Sequence edits in a nanobody designed against a lipocalin-like domain-containing protein

The target was a lipocalin-like domain-containing protein from the FCB group: MKKFLLLALIVLGITYSNAQSLSVNEVFDVLTKWEGQWKNSAVFEESVWIRESVKTRGRTSSSLILSNNYLEININNGDNTSKHIICYDQNSKKFNRWEFKNDGANTFWIGEWNKKDKTMTWDFIDFSGNGIVGQIIESIASEEVINSEIIMKDKDGNTLLKINSTKIKI

The starting binder was this nanobody, numbered sequentially along its chain: QLQLVESGGGLVQAGGSMRLSCAASGSFGNTISGWHRQAPGKQRELVAAIFGDKTSVDDSVKGRFTISRDNTKNTVYLQMNSLKVEDTAVYYCARLTFYDYGFNLYWGQGTQVTVSS

Predicted complex (target, then binder):
Amino acid sequence: MKKFLLLALIVLGITYSNAQSLSVNEVFDVLTKWEGQWKNSAVFEESVWIRESVKTRGRTSSSLILSNNYLEININNGDNTSKHIICYDQNSKKFNRWEFKNDGANTFWIGEWNKKDKTMTWDFIDFSGNGIVGQIIESIASEEVINSEIIMKDKDGNTLLKINSTKIKI
Amino acid sequence: QLQLVESGGGLVQAGGSMRLSCAASGSFGNTISGWHRQAPGKQRELVAAIFGDKTSVDDSVKGRFTISRDNTKNTVYLQMNSLKVEDTAVYYCARLTFYDYGFNLYWGQGTQVTVSS
Repeated sequence: MKKFLLLALIVLGITYSNAQSLSVNEVFDVLTKWEGQWKNSAVFEESVWIRESVKTRGRTSSSLILSNNYLEININNGDNTSKHIICYDQNSKKFNRWEFKNDGANTFWIGEWNKKDKTMTWDFIDFSGNGIVGQIIESIASEEVINSEIIMKDKDGNTLLKINSTKIKI
Repeated sequence: QLQLVESGGGLVQAGGSMRLSCAASGSFGNTISGWHRQAPGKQRELVAAIFGDKTSVDDSVKGRFTISRDNTKNTVYLQMNSLKVEDTAVYYCARLTFYDYGFNLYWGQGTQVTVSS
């Protein structure tokens, strides 16, 4: 009697599935990490594209909009401006990011949050079929510091470009 | 949308010169602009890049190729002198815009440069 009961409990325990989506509160907690005013700088590392290190600067303003369901990001690098809209898609269990630029271009990214590492990984969706793969890894270092690594890879996974940036809350 | 259009390619004899142009339809600003080339059966390789007033060229073309730009025409140039048969390739202009959060990469459609002996 006791052996069959213990075995039944073990069997029931091992069938647990871990398919996850983020709750509304978890999505809110993720999106608010980017909220605020930021100064940013970036370093283009020496690579096949860049023969010596190059630095850039910019500003970012981010806020929750539309009843806190979206993060709106406005980026200003002087003559270059863009707006990004971020939300969570319950069906795909991933974040969507649209980027709209003052030259009329738009791009789309799919994001995956890692709670343990406090990282967001953005993958570029190339509708043009150029064979270049873009990835951004954002790491929340503190409430006031976000570090980003931008990696461009060819279709075989070789790294073509690497850029490191830091966002500091104002 | 920003589009990049190369022009100026074609057939040239070895020892000759050619200037490639890359016109952008749209805004420009603080961007990295460059030229890449792809020879038959080879990987695409960087030839020259320009950011602000800084330029670089690949060692294989140093002293022969010069990159420049004209901001009033929104155009980047590649001046190619003392051309060699091994310079035969499709030449692509590229523009990389970096934001504090992300990047954008734009490619032209390519222009053929053929250097005959």

All structures and effects on binding were a prediction model's presumably reasonable estimates, not measurements.

The first mutant, p.Phe28Leu + p.Tyr99Trp, altered CDR1 and CDR3 of a starting design that could not be placed reliably, so the old contacts were unknown. By the model's reckoning, it bound about as well as the start, which remained the reference (the best design so far). Trp99 lay against target Asn80, Ser82, Lys101 and Asp103, while Leu28 found no consistent partner.

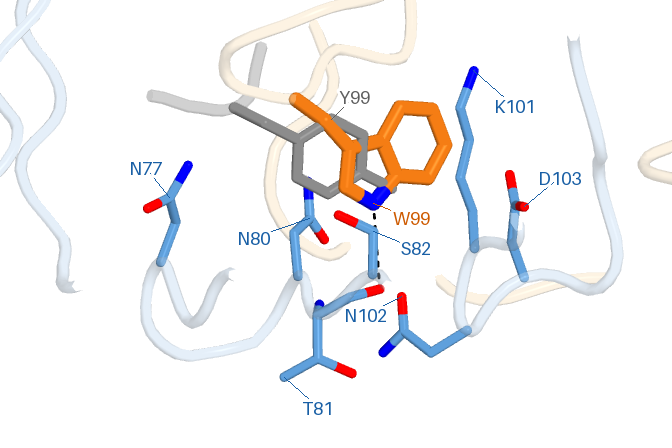
The p.Tyr99Trp edit near target Asn80, Ser82 and Lys101, with the old side chain gray, the new one orange and target residues blue. The close-ups each come from a single predicted structure, whose polar contacts are dashed; only those that persist from model to model count as bonds in the text.

The mutant p.Leu96Ile + p.Asp100Glu + p.Phe103Met changed three CDR3 residues whose contacts were likewise unknown. With these edits in place, predicted binding rose, and the mutant became the reference. Ile96 met target Trp49, and Met103 met target Met152, Leu160 and Leu161. Glu100 hydrogen-bonded to target Asn40 and Ser165 and formed a salt bridge with Lys167. Its longer acidic side chain may have helped, although no edit was tested alone.

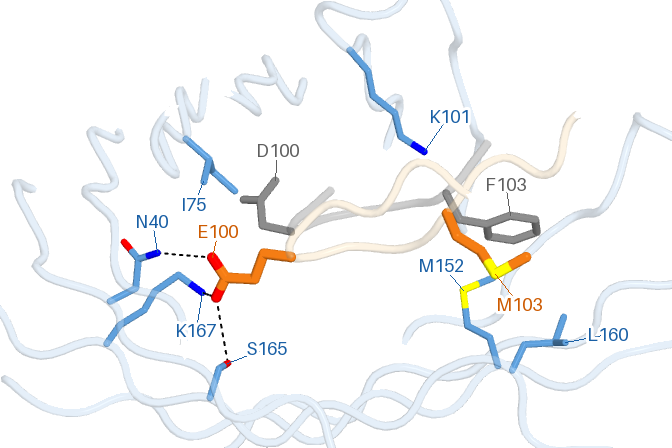
The p.Asp100Glu + p.Phe103Met edits near target Asn40, Met152 and Lys167, with the old binder superposed on the new pose.

In p.Gly102Thr + p.Asn104Ser, the glycine had only grazed the target, while the asparagine had hydrogen-bonded to target Lys101 and touched Ala105. The modelled complex was likely tighter than the reference, and both edits were carried forward. Thr102 hydrogen-bonded to target Glu99 and Lys101, and Ser104 to target Lys101 and Asp103, suggesting that small hydroxyl side chains suited this charged patch.

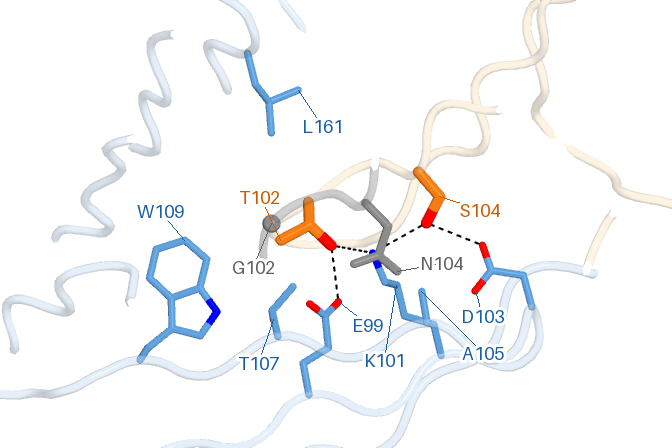
The p.Gly102Thr + p.Asn104Ser edits beside target Glu99, Lys101 and Asp103.

The mutant p.Ile96Leu + p.Ser104Thr replaced the isoleucine resting on target Trp49 and the serine bonded to target Lys101 and Asp103. Introduced into the binder, these edits compromised predicted affinity and were dropped. Both new residues kept the same partners, so their contacts did not explain the decline, although binder Met103 parted from target Trp49.

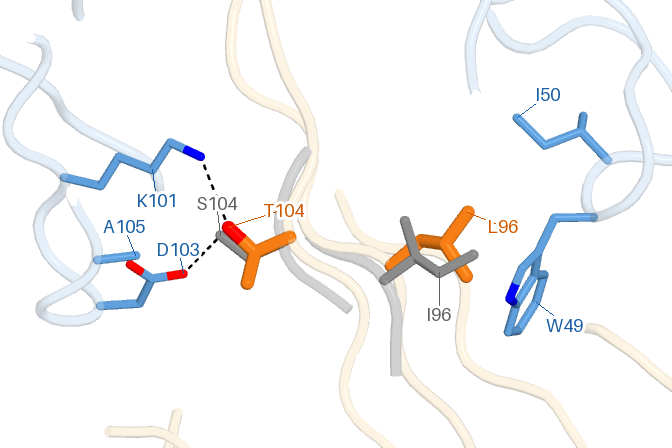
The p.Ile96Leu + p.Ser104Thr edits with target Trp49, Lys101 and Asp103.

In p.Ile32Tyr + p.Met103Ala, the CDR1 isoleucine had scarcely reached target Ile50 and Val54, and the methionine had contacted target Trp49, Leu161 and, through its backbone, Lys101. For this mutant, the interface was predicted to bind better, making it the reference. Tyr32 packed against target Ile50 and Val54 and hydrogen-bonded to the Arg51 backbone, while Ala103 still touched target Leu161. The ring plausibly filled space that isoleucine had left open, and binder Ala49 and Ser56 also gained contact with target Arg51.

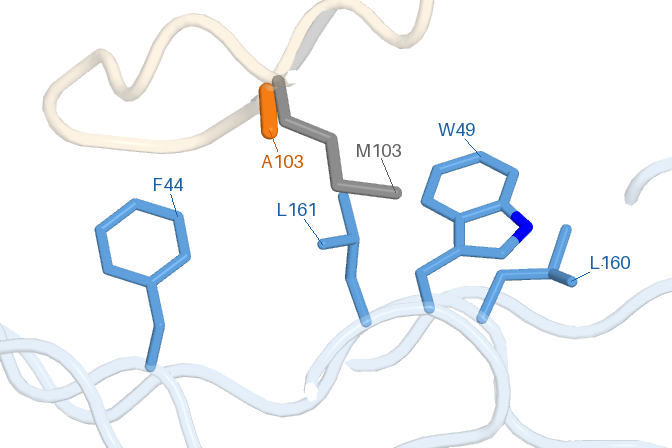
The p.Met103Ala edit near target Trp49 and Leu161.

The mutant p.Phe98Leu + p.Tyr101Gly changed two CDR3 aromatics. Phe98 had rested on target Phe44, Ile50, Val54 and Thr56, while Tyr101 had sat among target residues including Ile75, His84, Ile136 and Ile150, hydrogen-bonding to Glu138 and Lys167. The model judged it a weaker binder than the reference, which was retained. Leu98 still met target Phe44 and Thr56, but Gly101 made hardly any contact. Losing a ring that served both nonpolar and charged partners was a likely cause.

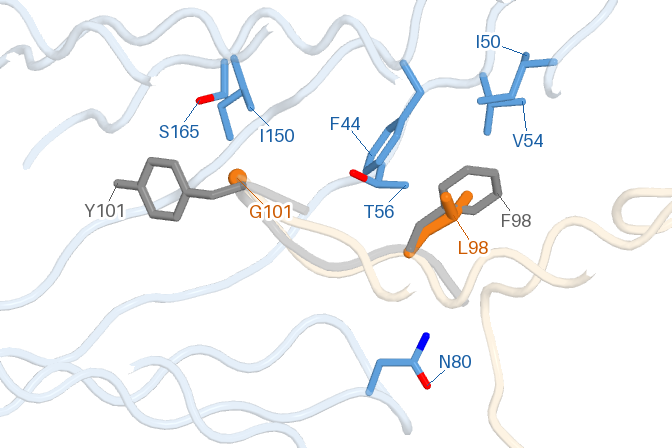
The p.Phe98Leu + p.Tyr101Gly edits with target Phe44, Thr56 and Ile150.

In p.Ala49Gln + p.Tyr99Gln, the CDR2 alanine had touched target Arg51, and the tyrosine had spanned target Asn80 to Ser82 and Lys101 to Asp103, hydrogen-bonding to Asn102 and the Asp103 backbone. With both glutamines in place, computed binding fell sharply, and the reference stood. Gln49 bonded to the backbone of target Arg51, but Gln99 reached only target Ser82 and Lys101. A flexible amide probably could not replace the broad ring, and binder Ser56 also lost its bond to target Arg51.

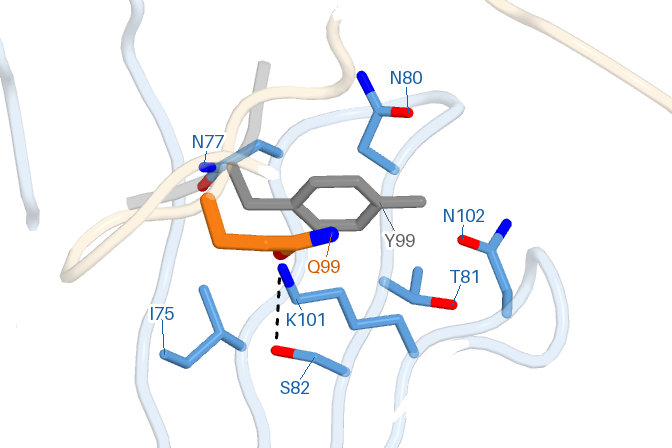
The p.Tyr99Gln edit beside target Asn80, Ser82 and Lys101.

The mutant p.Tyr32Val + p.Thr102Gly exchanged the tyrosine at target Ile50, Arg51 and Val54 and the threonine bonded to target Glu99 and Lys101. Its complex was predicted to be much looser than the reference, and it was set aside. Val32 merely brushed target Trp49, and Gly102 made neither hydrogen bond. Shortening both side chains apparently weakened two separate anchors.

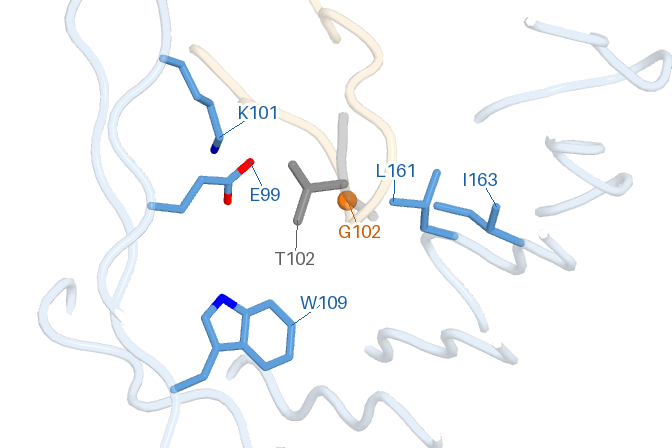
The p.Thr102Gly edit near target Glu99, Lys101 and Leu161.

The mutant p.Tyr32Ile + p.Thr102Gly restored the starting residues at those same two contact sites. Introduced into the reference, the pair severely compromised computed affinity and was not kept. Ile32 reached target Ile50 but had no hydroxyl for the Arg51 backbone, and Gly102 again made only glancing contact. Both mutants also detached binder Ala49 and Ser56 from target Arg51, and neither separated the cost of one edit from the other.

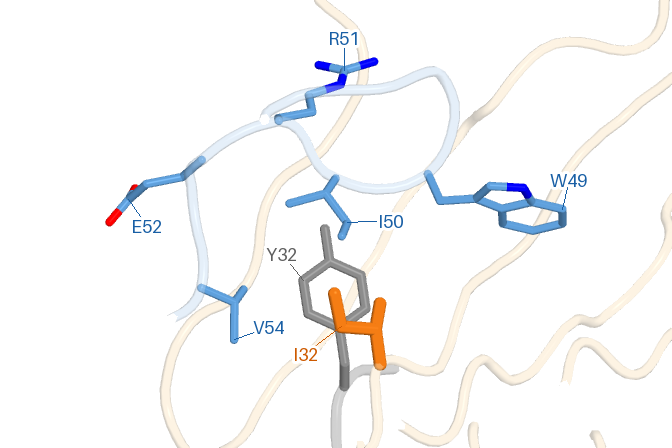
The p.Tyr32Ile edit with target Ile50, Arg51 and Val54.

The mutant p.Ala49Met + p.Phe51Ile + p.Phe98Asp + p.Tyr99Phe altered CDR2 residues touching target Arg51 and Val54, and the CDR3 rings lying by target Phe44 and Asn80. For this mutant, the interface was predicted to bind far worse, leaving the reference unchanged. No reliable placement emerged, so new contacts could not be read. Putting a charge at position 98, against a largely nonpolar patch, was one plausible cause.

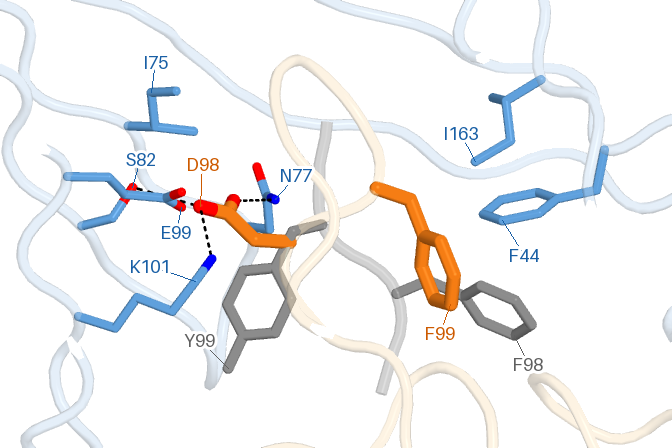
The p.Phe98Asp + p.Tyr99Phe edits near target Phe44, Ser82 and Lys101.

In p.Asn30Ser + p.Ser56Thr + p.Thr97Pro + p.Phe98Leu, binder Asn30 had lacked a stable partner, Ser56 and Thr97 had hydrogen-bonded to target Arg51 and Asp103 respectively, and Phe98 had covered the patch around target Phe44. By the model's reckoning, this was a stronger binder, and it became the reference. The backbones of binder Gly29 and Ser30 now bonded to target Asn80. Binder Thr56 lay against target Arg51 and hydrogen-bonded to Glu52, Pro97 rested on target Asp103, and Leu98 kept target Phe44 and Thr56. Proline may also have stiffened CDR3 favorably, but the gain belonged to the combination.

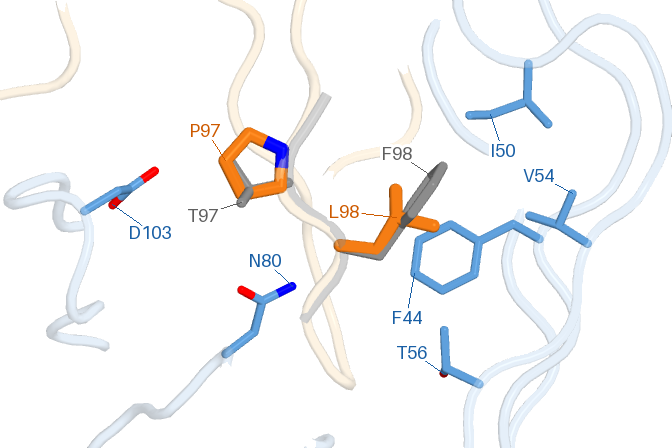
The p.Thr97Pro + p.Phe98Leu edits with target Phe44, Thr56 and Asp103.

The mutant p.Leu98Pro + p.Thr102Ser + p.Ser104Thr changed the leucine on target Phe44 and Thr56 and the hydroxyl pair serving target Glu99, Lys101 and Asp103. With these edits in place, predicted binding fell steeply, and none was adopted. Pro98 no longer met target Thr56, Ser102 bonded only to target Glu99, and Thr104 only to target Lys101. The polar network seemed to depend on exact geometry, which a second consecutive proline may have distorted.

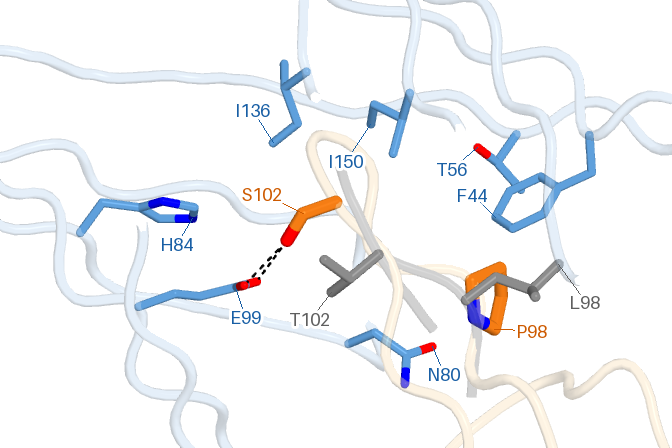
The p.Leu98Pro + p.Thr102Ser edits near target Phe44, Asn80 and Glu99.

In p.Phe28Val + p.Leu98His + p.Ser104Ala + p.Tyr106Leu, the leucine had touched target Phe44 and Thr56, and the other three residues had converged on target Asp103. The modelled complex was likely far looser than the reference, which stayed. The binder could no longer be positioned with confidence. Stripping partners from target Asp103 and placing a polar ring beside Phe44 might both have contributed.

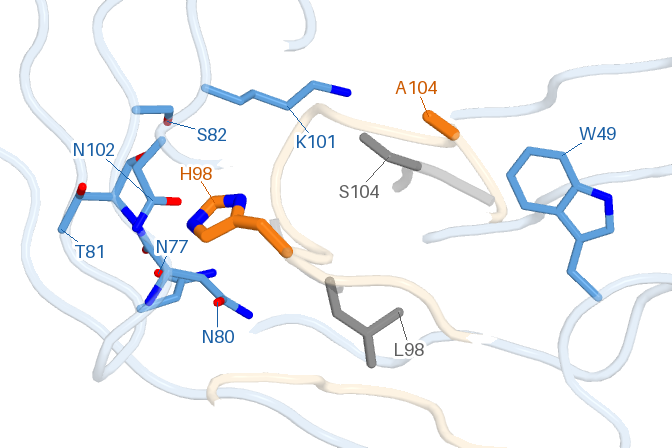
The p.Leu98His + p.Ser104Ala edits near target Trp49, Asn80 and Lys101, with the mutant superposed on the earlier design's pose.

The mutant p.Ser27Asn + p.Tyr99Ser replaced a CDR1 serine that skimmed target Asn102 and Asp103 and the tyrosine spanning the target segments around Asn80 and Lys101. Introduced together, the edits greatly compromised expected affinity and were discarded. Asn27 remained peripheral, whereas Ser99 retained only faint contacts. As with glutamine at position 99, loss of the ring was the more probable explanation.

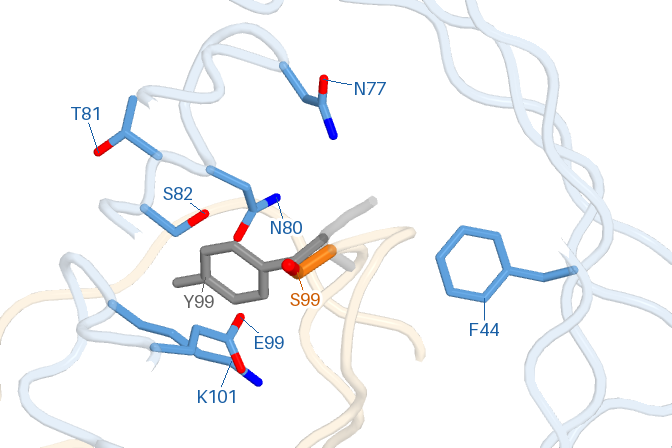
The p.Tyr99Ser edit among target Asn80, Ser82 and Lys101.

In p.Ser30Ile + p.Tyr32Asp + p.Ser104Leu, the old residues had hydrogen-bonded, in turn, to target Asn80, to the Arg51 backbone, and to Lys101 and Asp103. For this mutant, the modelled interface bound much worse, so the reference held. Ile30 had no lasting contact, Asp32 hardly reached target Ile50, and Leu104 lay against target Thr107 and Phe124 instead. The chemistry appeared doubly mismatched, with a charge facing nonpolar residues and a hydrocarbon replacing a hydroxyl among charged ones.

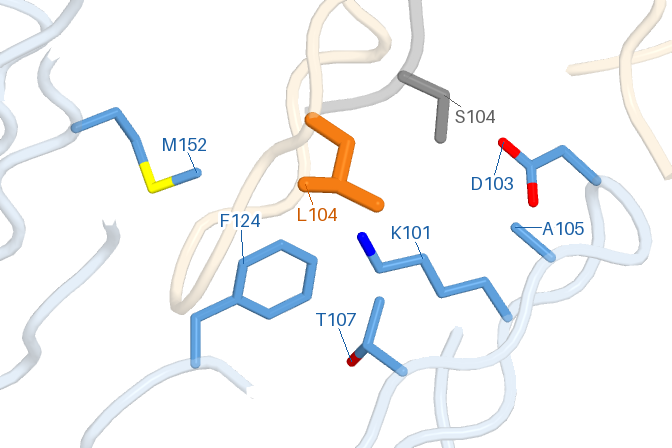
The p.Ser104Leu edit with target Lys101, Asp103, Thr107 and Phe124.

The mutant p.Phe28Ile + p.Tyr32Ile + p.Ile96Leu changed residues that had rested on target Asp103, on Ile50 and Val54, and on Trp49. The model rated it a far weaker binder than the reference. Ile32 and Leu96 preserved the nonpolar contacts, but the bond to the target Arg51 backbone vanished, Ile28 only grazed the surface, and binder Thr56 left target Glu52. Nonpolar contact alone seemed insufficient to replace the CDR1 aromatics.

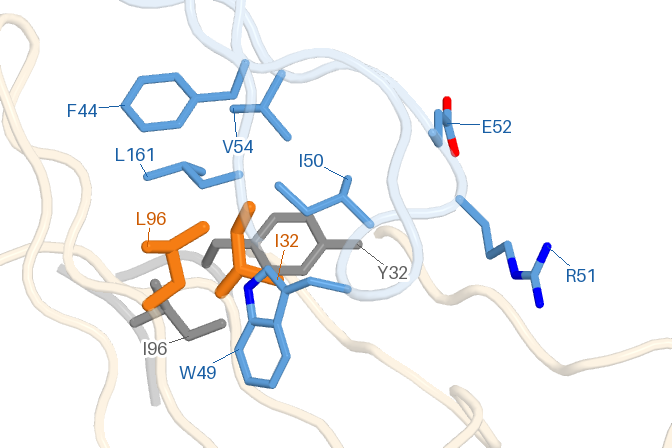
The p.Tyr32Ile + p.Ile96Leu edits near target Trp49, Ile50 and Val54.

The best design was therefore the reference established by p.Asn30Ser + p.Ser56Thr + p.Thr97Pro + p.Phe98Leu, which also carried Tyr32, Ile96, Glu100, Thr102, Ala103 and Ser104. It had a confidently modelled interface and was predicted to bind far better than the start: QLQLVESGGGLVQAGGSMRLSCAASGSFGSTYSGWHRQAPGKQRELVAAIFGDKTTVDDSVKGRFTISRDNTKNTVYLQMNSLKVEDTAVYYCARIPLYEYTASLYWGQGTQVTVSS

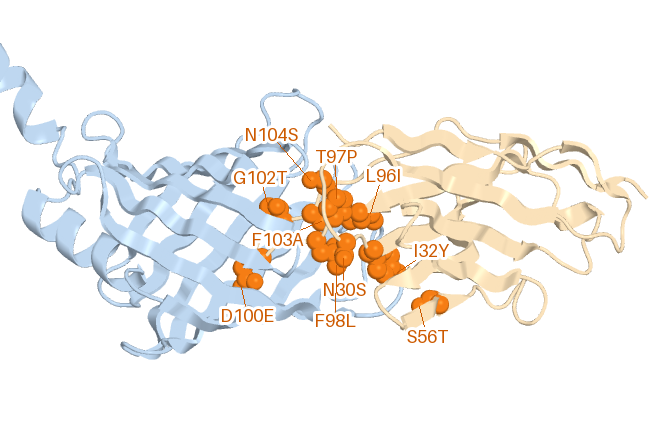
The whole final complex, with the target pale blue, the binder pale orange and side chains differing from the start as orange spheres.

Overall, the predictions favored an interface carried by CDR3, although edits always came in groups and individual preferences remained inferences. Tyrosines at binder positions 99 and 101 combined broad packing with hydrogen bonds, Glu100 reached target Asn40 and Ser165, and Thr102 and Ser104 offered compact hydroxyls to target Glu99, Lys101 and Asp103. Nonpolar Ile96, Leu98 and Ala103 suited target Trp49, Phe44 and Leu161, while Pro97 and the rings of Phe28 and Tyr106 lay against target Asp103. Outside CDR3, the model also favored Tyr32 along target Ile50 to Val54, Ser30 by target Asn80 and Thr56 by target Glu52. It disfavored combinations that removed the tyrosines at binder positions 32, 99 or 101, put aspartate, histidine or proline at 98, or replaced Thr102 or Ser104, even conservatively.